# A helical minibinder against a MerR family regulator

The target is a MerR family transcriptional regulator from Actinomycetes.

Target sequence: MTDDLSIGQVARRTGLSVHTLRLYERAGLLAGEVRRDRAGRRVYSAWDVEWLMNCVKFRATGMPLTTISRLAQLVREGSGNEAERLELLRDHRRHVTEQLARLHDCLDLVDTKVASYERHLATGATGDPWQQEPPPAPERPGRQVG

Starting binder, 64 residues: GMSLEEEFEEAKGDPEAFDKLLDKILEMLSPEEAAKLIEEMLKEGIEDFEAVVAYVVKYLEENQ

Here is the predicted structure of the unmutated complex.
């Protein structure tokens, strides 16, 4: 299997535009050296594609590009710095975990309001449900198959 | 010489000229500047090729 891919093939595999890939290269987001063929065209390996796919996933989870660039730099430097790579990943995990906690709090509020409106509509009650704060359901219903 | 803004205006509607201009301006950016630009373009929803080049040209002129 050849490992050599054109920038157009990389763009198709990663979902990034060719122009975004050139910016990524300039930003230091690639973890290997960009090679060129005899015609001067950029040549990529399957490893570079996998790295870029990881970058897309890191970005989708909110990792700053400067952090991804630092991680790429550490990988380019070779073995021996795995502890720093781990700390960058731990920092990002902490950040995402905090965001999840905040979203759960928001969902709890939304669930409370949904329950209040569902009760209002089911009972034909009058008044504005937003003026009343129902308690959260004290027990979960027995959600059972059978 | 011609300024980057003038080069951009002359390149409008010419994909080969924009590609050549993009090569030039990418060499003028530090890696840190390029990363910052990518983040700002994503925040702004800039996806069109000419819009990408225009944004980078504007950045470079503002930071000279």
């Amino acid at each position: 299997m050849t490992d050599d891919l054109s920038i157009g093939q990389v763009a198709r595999r990663t979902g990034l535009s060719v122009h975004t890939l050139r910016l990524y290269e300039r930003a230091g987001l690639l973890a290997g050296e960009v090679r060129r063929d005899r015609a001067g065209r950029r040549v990529y390996s399957a490893w570079d594609v996998e790295w870029l796919m990881n970058c897309v996933k890191f970005r989708a989870t909110g990792m700053p590009l400067t952090t991804i660039s630092r991680l790429a730099q550490l990988v380019r430097e070779g073995s021996g710095n795995e502890a720093e790579r781990l700390e960058l990943l731990r920092d990002h995990r902490r950040h995402v975990t905090e965001q999840l906690a905040r979203l759960h709090d928001c969902l709890d509020l939304v669930d409370t309001k949904v329950a209040s409106y569902e009760r209002h509509l089911a009972t034909g009650a009058t008044g504005d449900p937003w003026q009343q704060e129902p308690p959260p359901a004290p027990e979960r219903p027995g959600r059972q198959v059978g | 010489g011609m300024s980057l803004e003038e080069e951009f205006e002359e390149a409008k509607g010419d994909p080969e000229a924009f590609d050549k201009l993009l090569d030039k301006i990418l060499e003028m950016l530090s890696p840190e500047e390029a990363a910052k630009l990518i983040e700002e373009m994503l925040k702004e929803g800039i996806e069109d090729f000419e819009a990408v080049v225009a944004y980078v040209v504007k950045y470079l002129e503002e930071n000279q």

The site on the target is mostly helical. It combines the nonpolar surfaces of Leu23, Tyr24, Ala27 and Leu65 with the ring of His19 and the positive charges of Arg22, Arg26, Arg42 and Arg59. The binder meets it chiefly through helices 2 and 3, with contributions from the loop between them and from helix 4.

All structures and effects on binding here are a prediction model's plausible estimates, and none has been measured. Each trial makes a replacement in the best design so far, called the reference, and is judged against it.

## Helix 4 and the face toward the target's Arg22 and Leu23

The first trial is Val52Lys, in binder helix 4, where the valine only grazes the target's Leu23. The variant is inferior by the score, and the model cannot place it on the target with confidence. So slight a contact explains little, though a long, charged side chain may fit poorly where a compact nonpolar one sits.

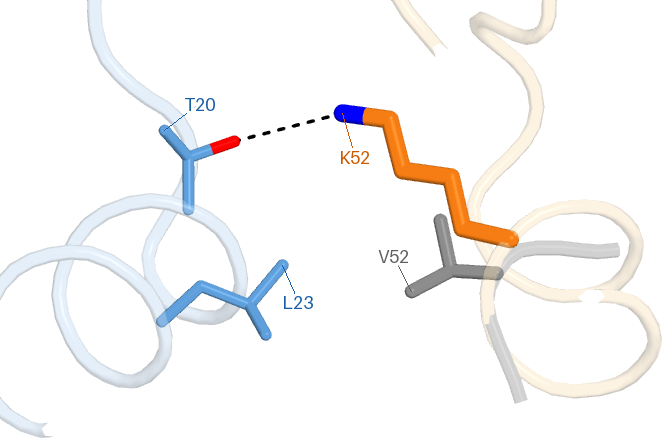
Val52Lys near the target's Thr20 and Leu23, with the old side chain in gray, the new one in orange and target residues in blue. Dashes in these pictures mark polar contacts in a single prediction; the text counts only contacts that most of the models share.

Asp23Asn alters a residue of binder helix 2 that forms a salt bridge with the target's Arg22. The replacement is predicted to be deleterious, and no reliable arrangement of the complex emerges. Asparagine has nearly the shape of aspartate but is uncharged, which suggests that the negative charge is what counts here.

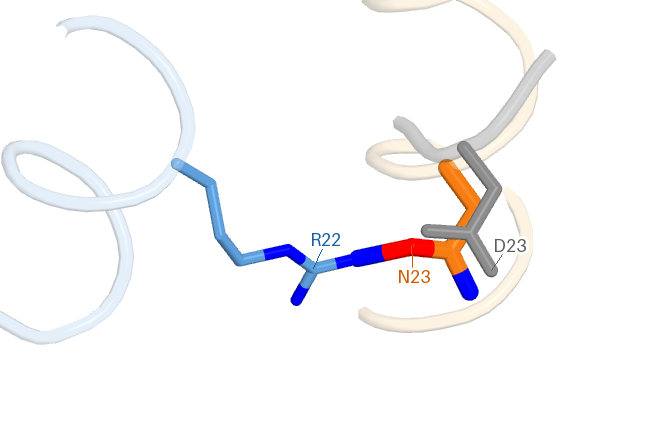
Asp23Asn beside the target's Arg22.

One turn along the same helix, Leu26Glu replaces a leucine that rests against the target's Arg22 and Leu23 and makes a backbone hydrogen bond to its Arg26. By the score the variant is inferior, and its position on the target is uncertain. Despite the arginines nearby, a carboxylate is probably costly to strip of water and press against a target leucine.

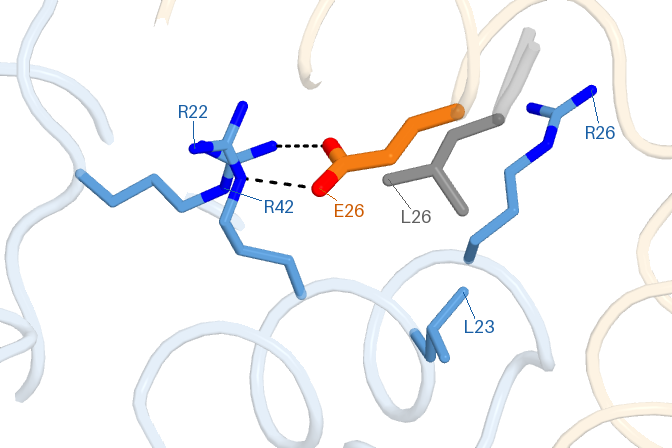
Leu26Glu among the target's Arg22, Leu23, Arg26 and Arg42.

## The connecting loop and the flanking acidic residues

Leu29Glu falls in the binder loop after helix 2, where the leucine is linked to the target's Arg26 by a backbone hydrogen bond. The predicted effect is deleterious, with no dependable binding mode. Glutamate has the same backbone atoms, so that bond alone does not explain the result. The leucine may help hold the loop in shape.

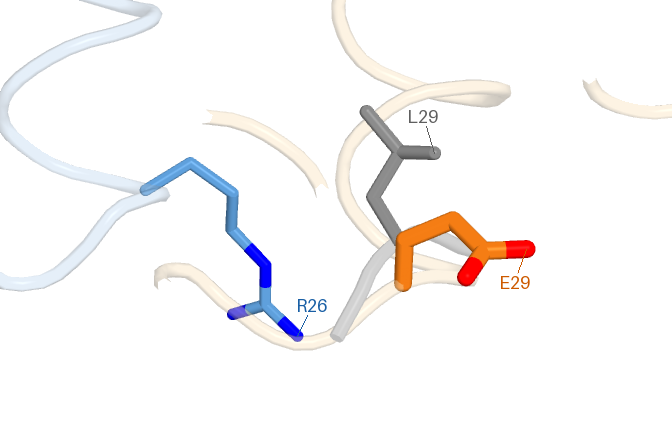
Leu29Glu near the target's Arg26, with the variant laid onto the pose of the reference.

In binder helix 2, Asp19Leu exchanges another salt-bridge partner of the target's Arg22 for a hydrocarbon side chain. This variant is inferior by the score and does not dock convincingly. Leucine is branched much as aspartate is, but it cannot pair with a guanidinium group, and that is the likely cost.

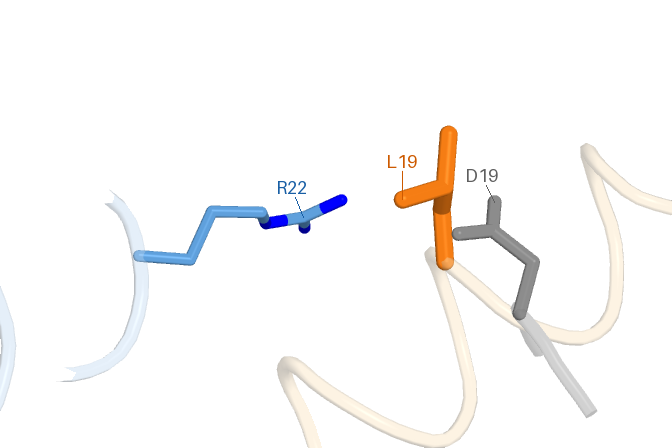
Asp19Leu next to the target's Arg22.

Glu39Ala shortens a residue of binder helix 3 that lies against the target's Leu65 and hydrogen-bonds to its backbone. The change is predicted to be deleterious, and the geometry of the complex becomes doubtful. A methyl group has little reach and accepts no hydrogen bond, so either the packing or the polar contact could be what is missed.

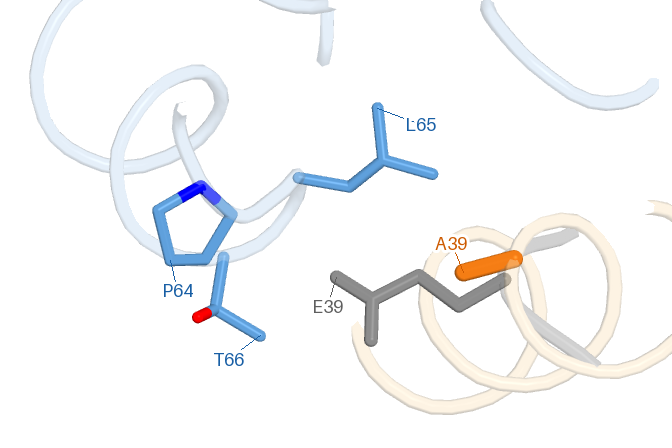
Glu39Ala near the target's Pro64, Leu65 and Thr66, with the variant laid onto the pose of the reference.

Asp19Tyr puts an aromatic ring in place of the binder aspartate paired with the target's Arg22. The result is inferior by the score, with no trustworthy placement, and the starting design is still the reference. Tyrosine can in principle stack on arginine, but its showing here, together with that of leucine, points to a preference for negative charge.

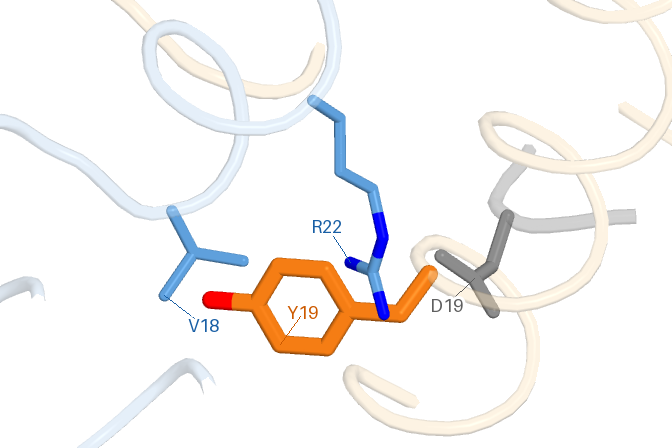
Asp19Tyr with the target's Val18 and Arg22.

## Around the target's Arg26

Leu26Phe enlarges the binder side chain that covers the target's Arg22 and Leu23, at a position with a backbone hydrogen bond to the target's Arg26. The replacement is predicted to be neutral and is not carried forward.

The new ring leans on the target's Arg26 instead. That arginine also gains a salt bridge and a backbone hydrogen bond with binder Asp19, and contact with binder Leu22, which leaves the target's Arg22. Meanwhile binder Leu29 loses its bond to the target's Arg26, and binder Pro31 parts from the target's Ala27. The interface appears to rearrange around the larger nonpolar group, with gains and losses roughly in balance.

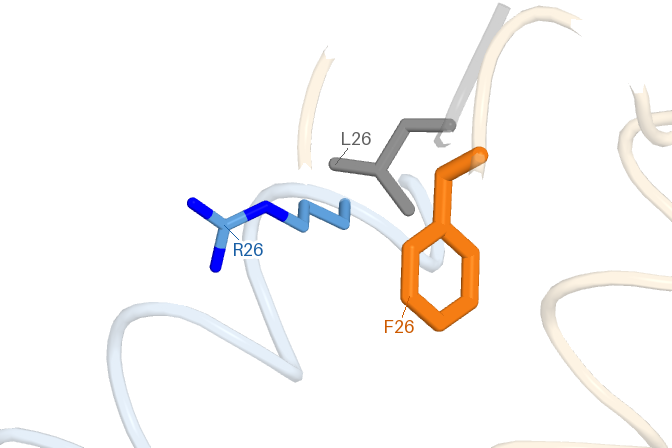
Leu26Phe beside the target's Arg26, with the old binder laid onto the new pose.

Leu26Ser trades the same binder leucine, and its contact with the target's Arg22 and Leu23, for a small polar residue. The variant is inferior by the score, and the model settles on no clear pose. Serine is probably too short and too hydrophilic to cover this patch.

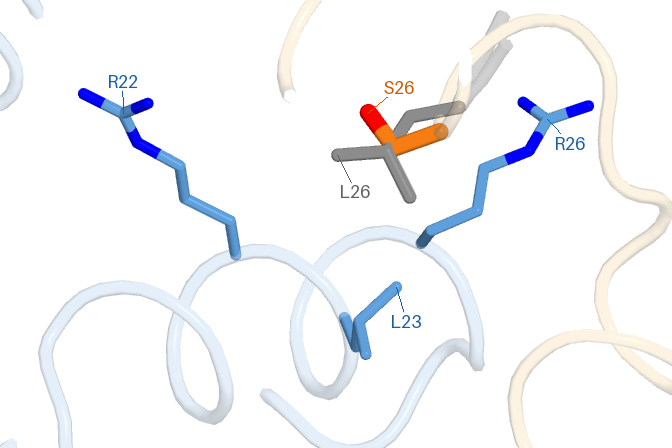
Leu26Ser with the target's Arg22, Leu23 and Arg26.

With Leu26Thr, the binder side chain over the target's Arg22 and Leu23 carries both a methyl and a hydroxyl group. This is predicted to be deleterious, and the docking is again unresolved. The extra methyl relative to serine seems a poor substitute for leucine's bulk, and branching next to the backbone may also disfavor the helix.

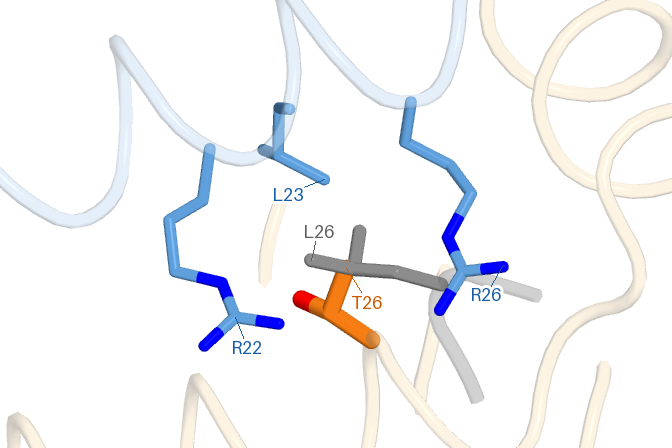
Leu26Thr with the target's Arg22, Leu23 and Arg26.

Leu29Asp places a short acidic residue at the binder loop position that has a backbone hydrogen bond to the target's Arg26. By the score it is inferior, and no credible complex is obtained. The contacts give no direct explanation, but the agreement between aspartate and glutamate suggests that the loop needs its nonpolar side chain or tolerates negative charge poorly.

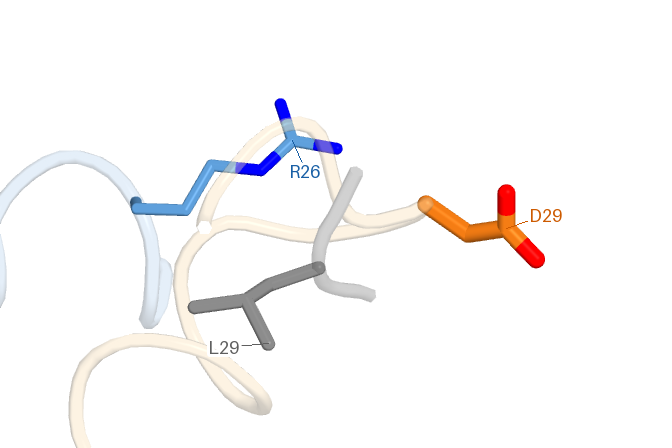
Leu29Asp near the target's Arg26, with the variant laid onto the pose of the reference.

## Helix 2 opposite the target's His19

Leu22Tyr changes a residue of binder helix 2 that sits against the target's His19 and Arg22. The variant is far superior by the score and becomes the reference. Tyrosine keeps these contacts and adds a hydrogen bond to the backbone of the target's His19. Its ring probably supplies the packing that leucine offers, while its hydroxyl ties the helix to a well-defined point on the target's main chain.

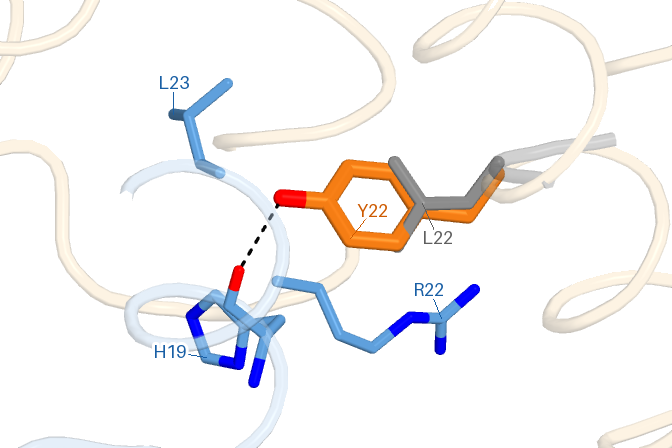
Leu22Tyr with the target's His19, Arg22 and Leu23.

## Helix 3 opposite the target's Arg59 and Leu65

With binder Tyr22 in place, Leu42Glu alters a leucine of helix 3 that scarcely reaches the target's Arg59. The replacement is predicted to be beneficial and is kept. The glutamate forms a salt bridge with that arginine, so the gain plausibly comes from turning a marginal contact into a charge pair. Unlike the same exchange at binder position 26, it gives up almost no packing against the target.

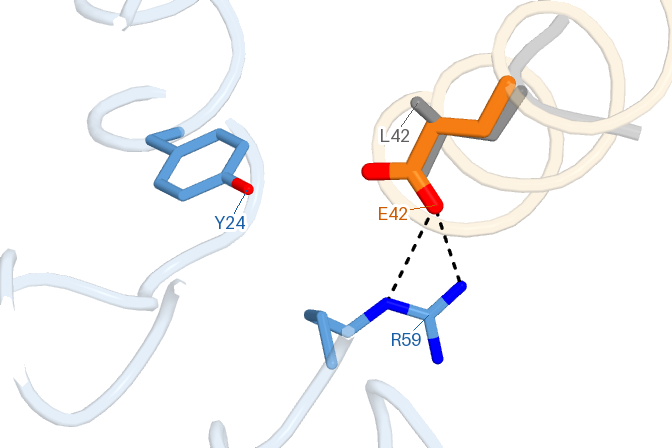
Leu42Glu with the target's Tyr24 and Arg59.

Ala35Ile, also in binder helix 3, enlarges an alanine that touches the target's Leu65 in the current reference. The variant is superior by the score, and Ile35 joins Tyr22 and Glu42 in the reference. Isoleucine spans the target's Ala27, Leu65 and Thr66. At the same time, binder Glu39 loses a salt bridge to the target's Arg59 and its hydrogen bond to the backbone of the target's Leu65. The broader nonpolar contact apparently outweighs these losses.

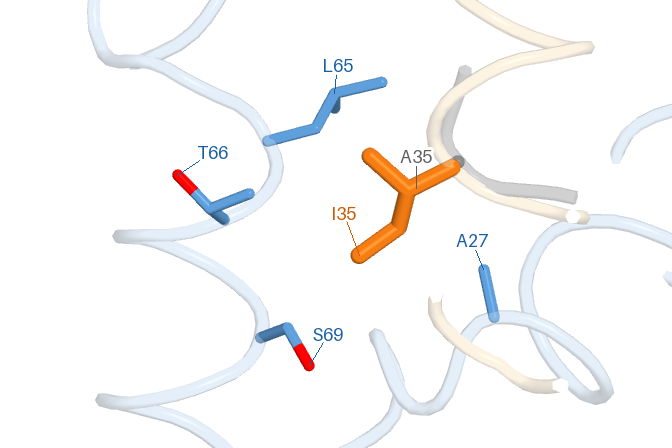
Ala35Ile among the target's Ala27, Leu65, Thr66 and Ser69.

## Helix 2 along the target's His19 to Arg26

Leu26Gln introduces an uncharged amide where the binder leucine still lies on the target's Arg22 and Leu23. The effect is predicted to be deleterious, so leucine stays. Glutamine retains the contact with the target's Arg22 and the backbone hydrogen bond to its Arg26, but exchanges packing on the target's Leu23 for a hydrogen bond to that residue's backbone. In line with the other polar replacements here, hydrogen bonding seems not to repay the loss of nonpolar bulk.

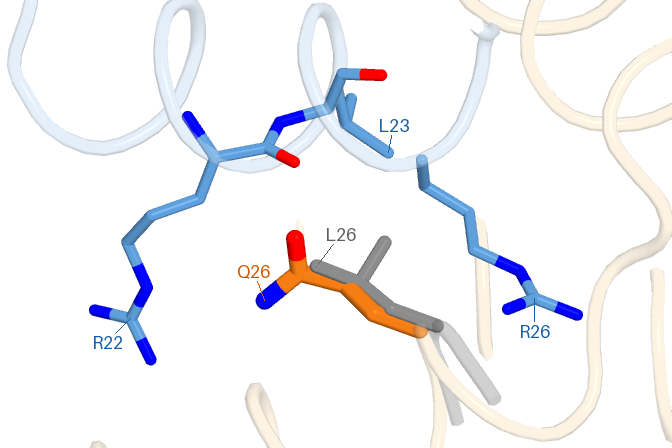
Leu26Gln with the target's Arg22, Leu23 and Arg26.

Tyr22Asn substitutes a short amide for the binder ring that contacts the target's His19 and Arg22 and bonds to the histidine's backbone. The variant is far inferior by the score and is set aside. Asparagine makes a hydrogen bond to the target's His19, but the packing and the bond to the main chain disappear, and binder Glu47 loses a backbone hydrogen bond with the same histidine. The value of tyrosine therefore seems to lie in combining a polar tip with reach and a broad surface.

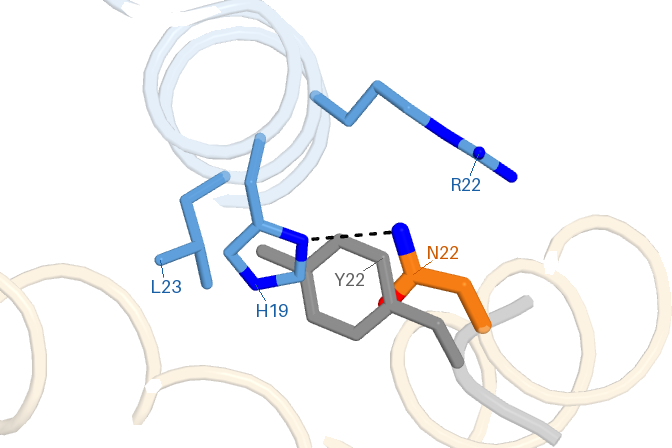
Tyr22Asn with the target's His19, Arg22 and Leu23.

## The interface as a whole

The best design of the series is Leu22Tyr/Ala35Ile/Leu42Glu. It is far superior to the starting binder by the score, and its interface is predicted with confidence.

Final binder: GMSLEEEFEEAKGDPEAFDKLYDKILEMLSPEEAIKLIEEMEKEGIEDFEAVVAYVVKYLEENQ

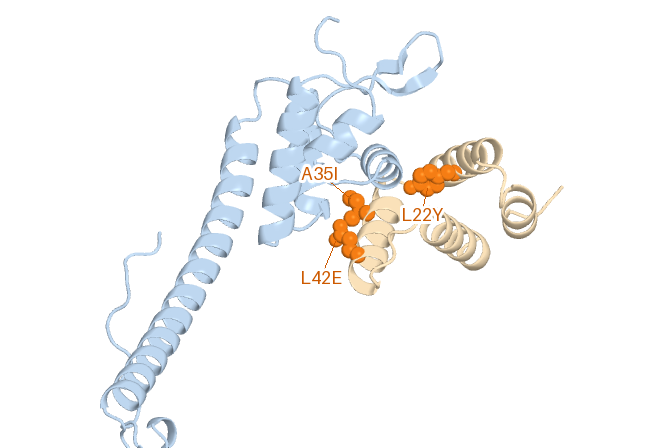
The whole final complex, with the target in pale blue, the binder in pale orange and the side chains of Leu22Tyr/Ala35Ile/Leu42Glu as orange spheres.

The predictions favor a binder with substantial nonpolar side chains on helices 2 and 3. At binder position 22 they prefer tyrosine, which both covers the target's His19 and Arg22 and reaches the target backbone. Position 26 calls for hydrophobic bulk, with leucine and phenylalanine about equal, and position 35 does better with isoleucine than alanine. Binder Ile38 rests on the target's Leu23, Tyr24 and Leu65, although no trial tests it.

Around this packing, the predictions favor acidic residues that can pair with target arginines. In the final model, binder Asp19 and Asp23 meet the target's Arg22, with Asp23 also reaching its Arg42. Binder Glu42 pairs with the target's Arg59, and the untested binder Glu27 with its Arg26.

Charge is not favored everywhere, however. On these predictions, a binder should avoid acids at position 29, lysine at 52 and polar side chains at 26. It should also keep the carboxylates at 19 and 23, and avoid cutting Glu39 back to alanine or Tyr22 to asparagine.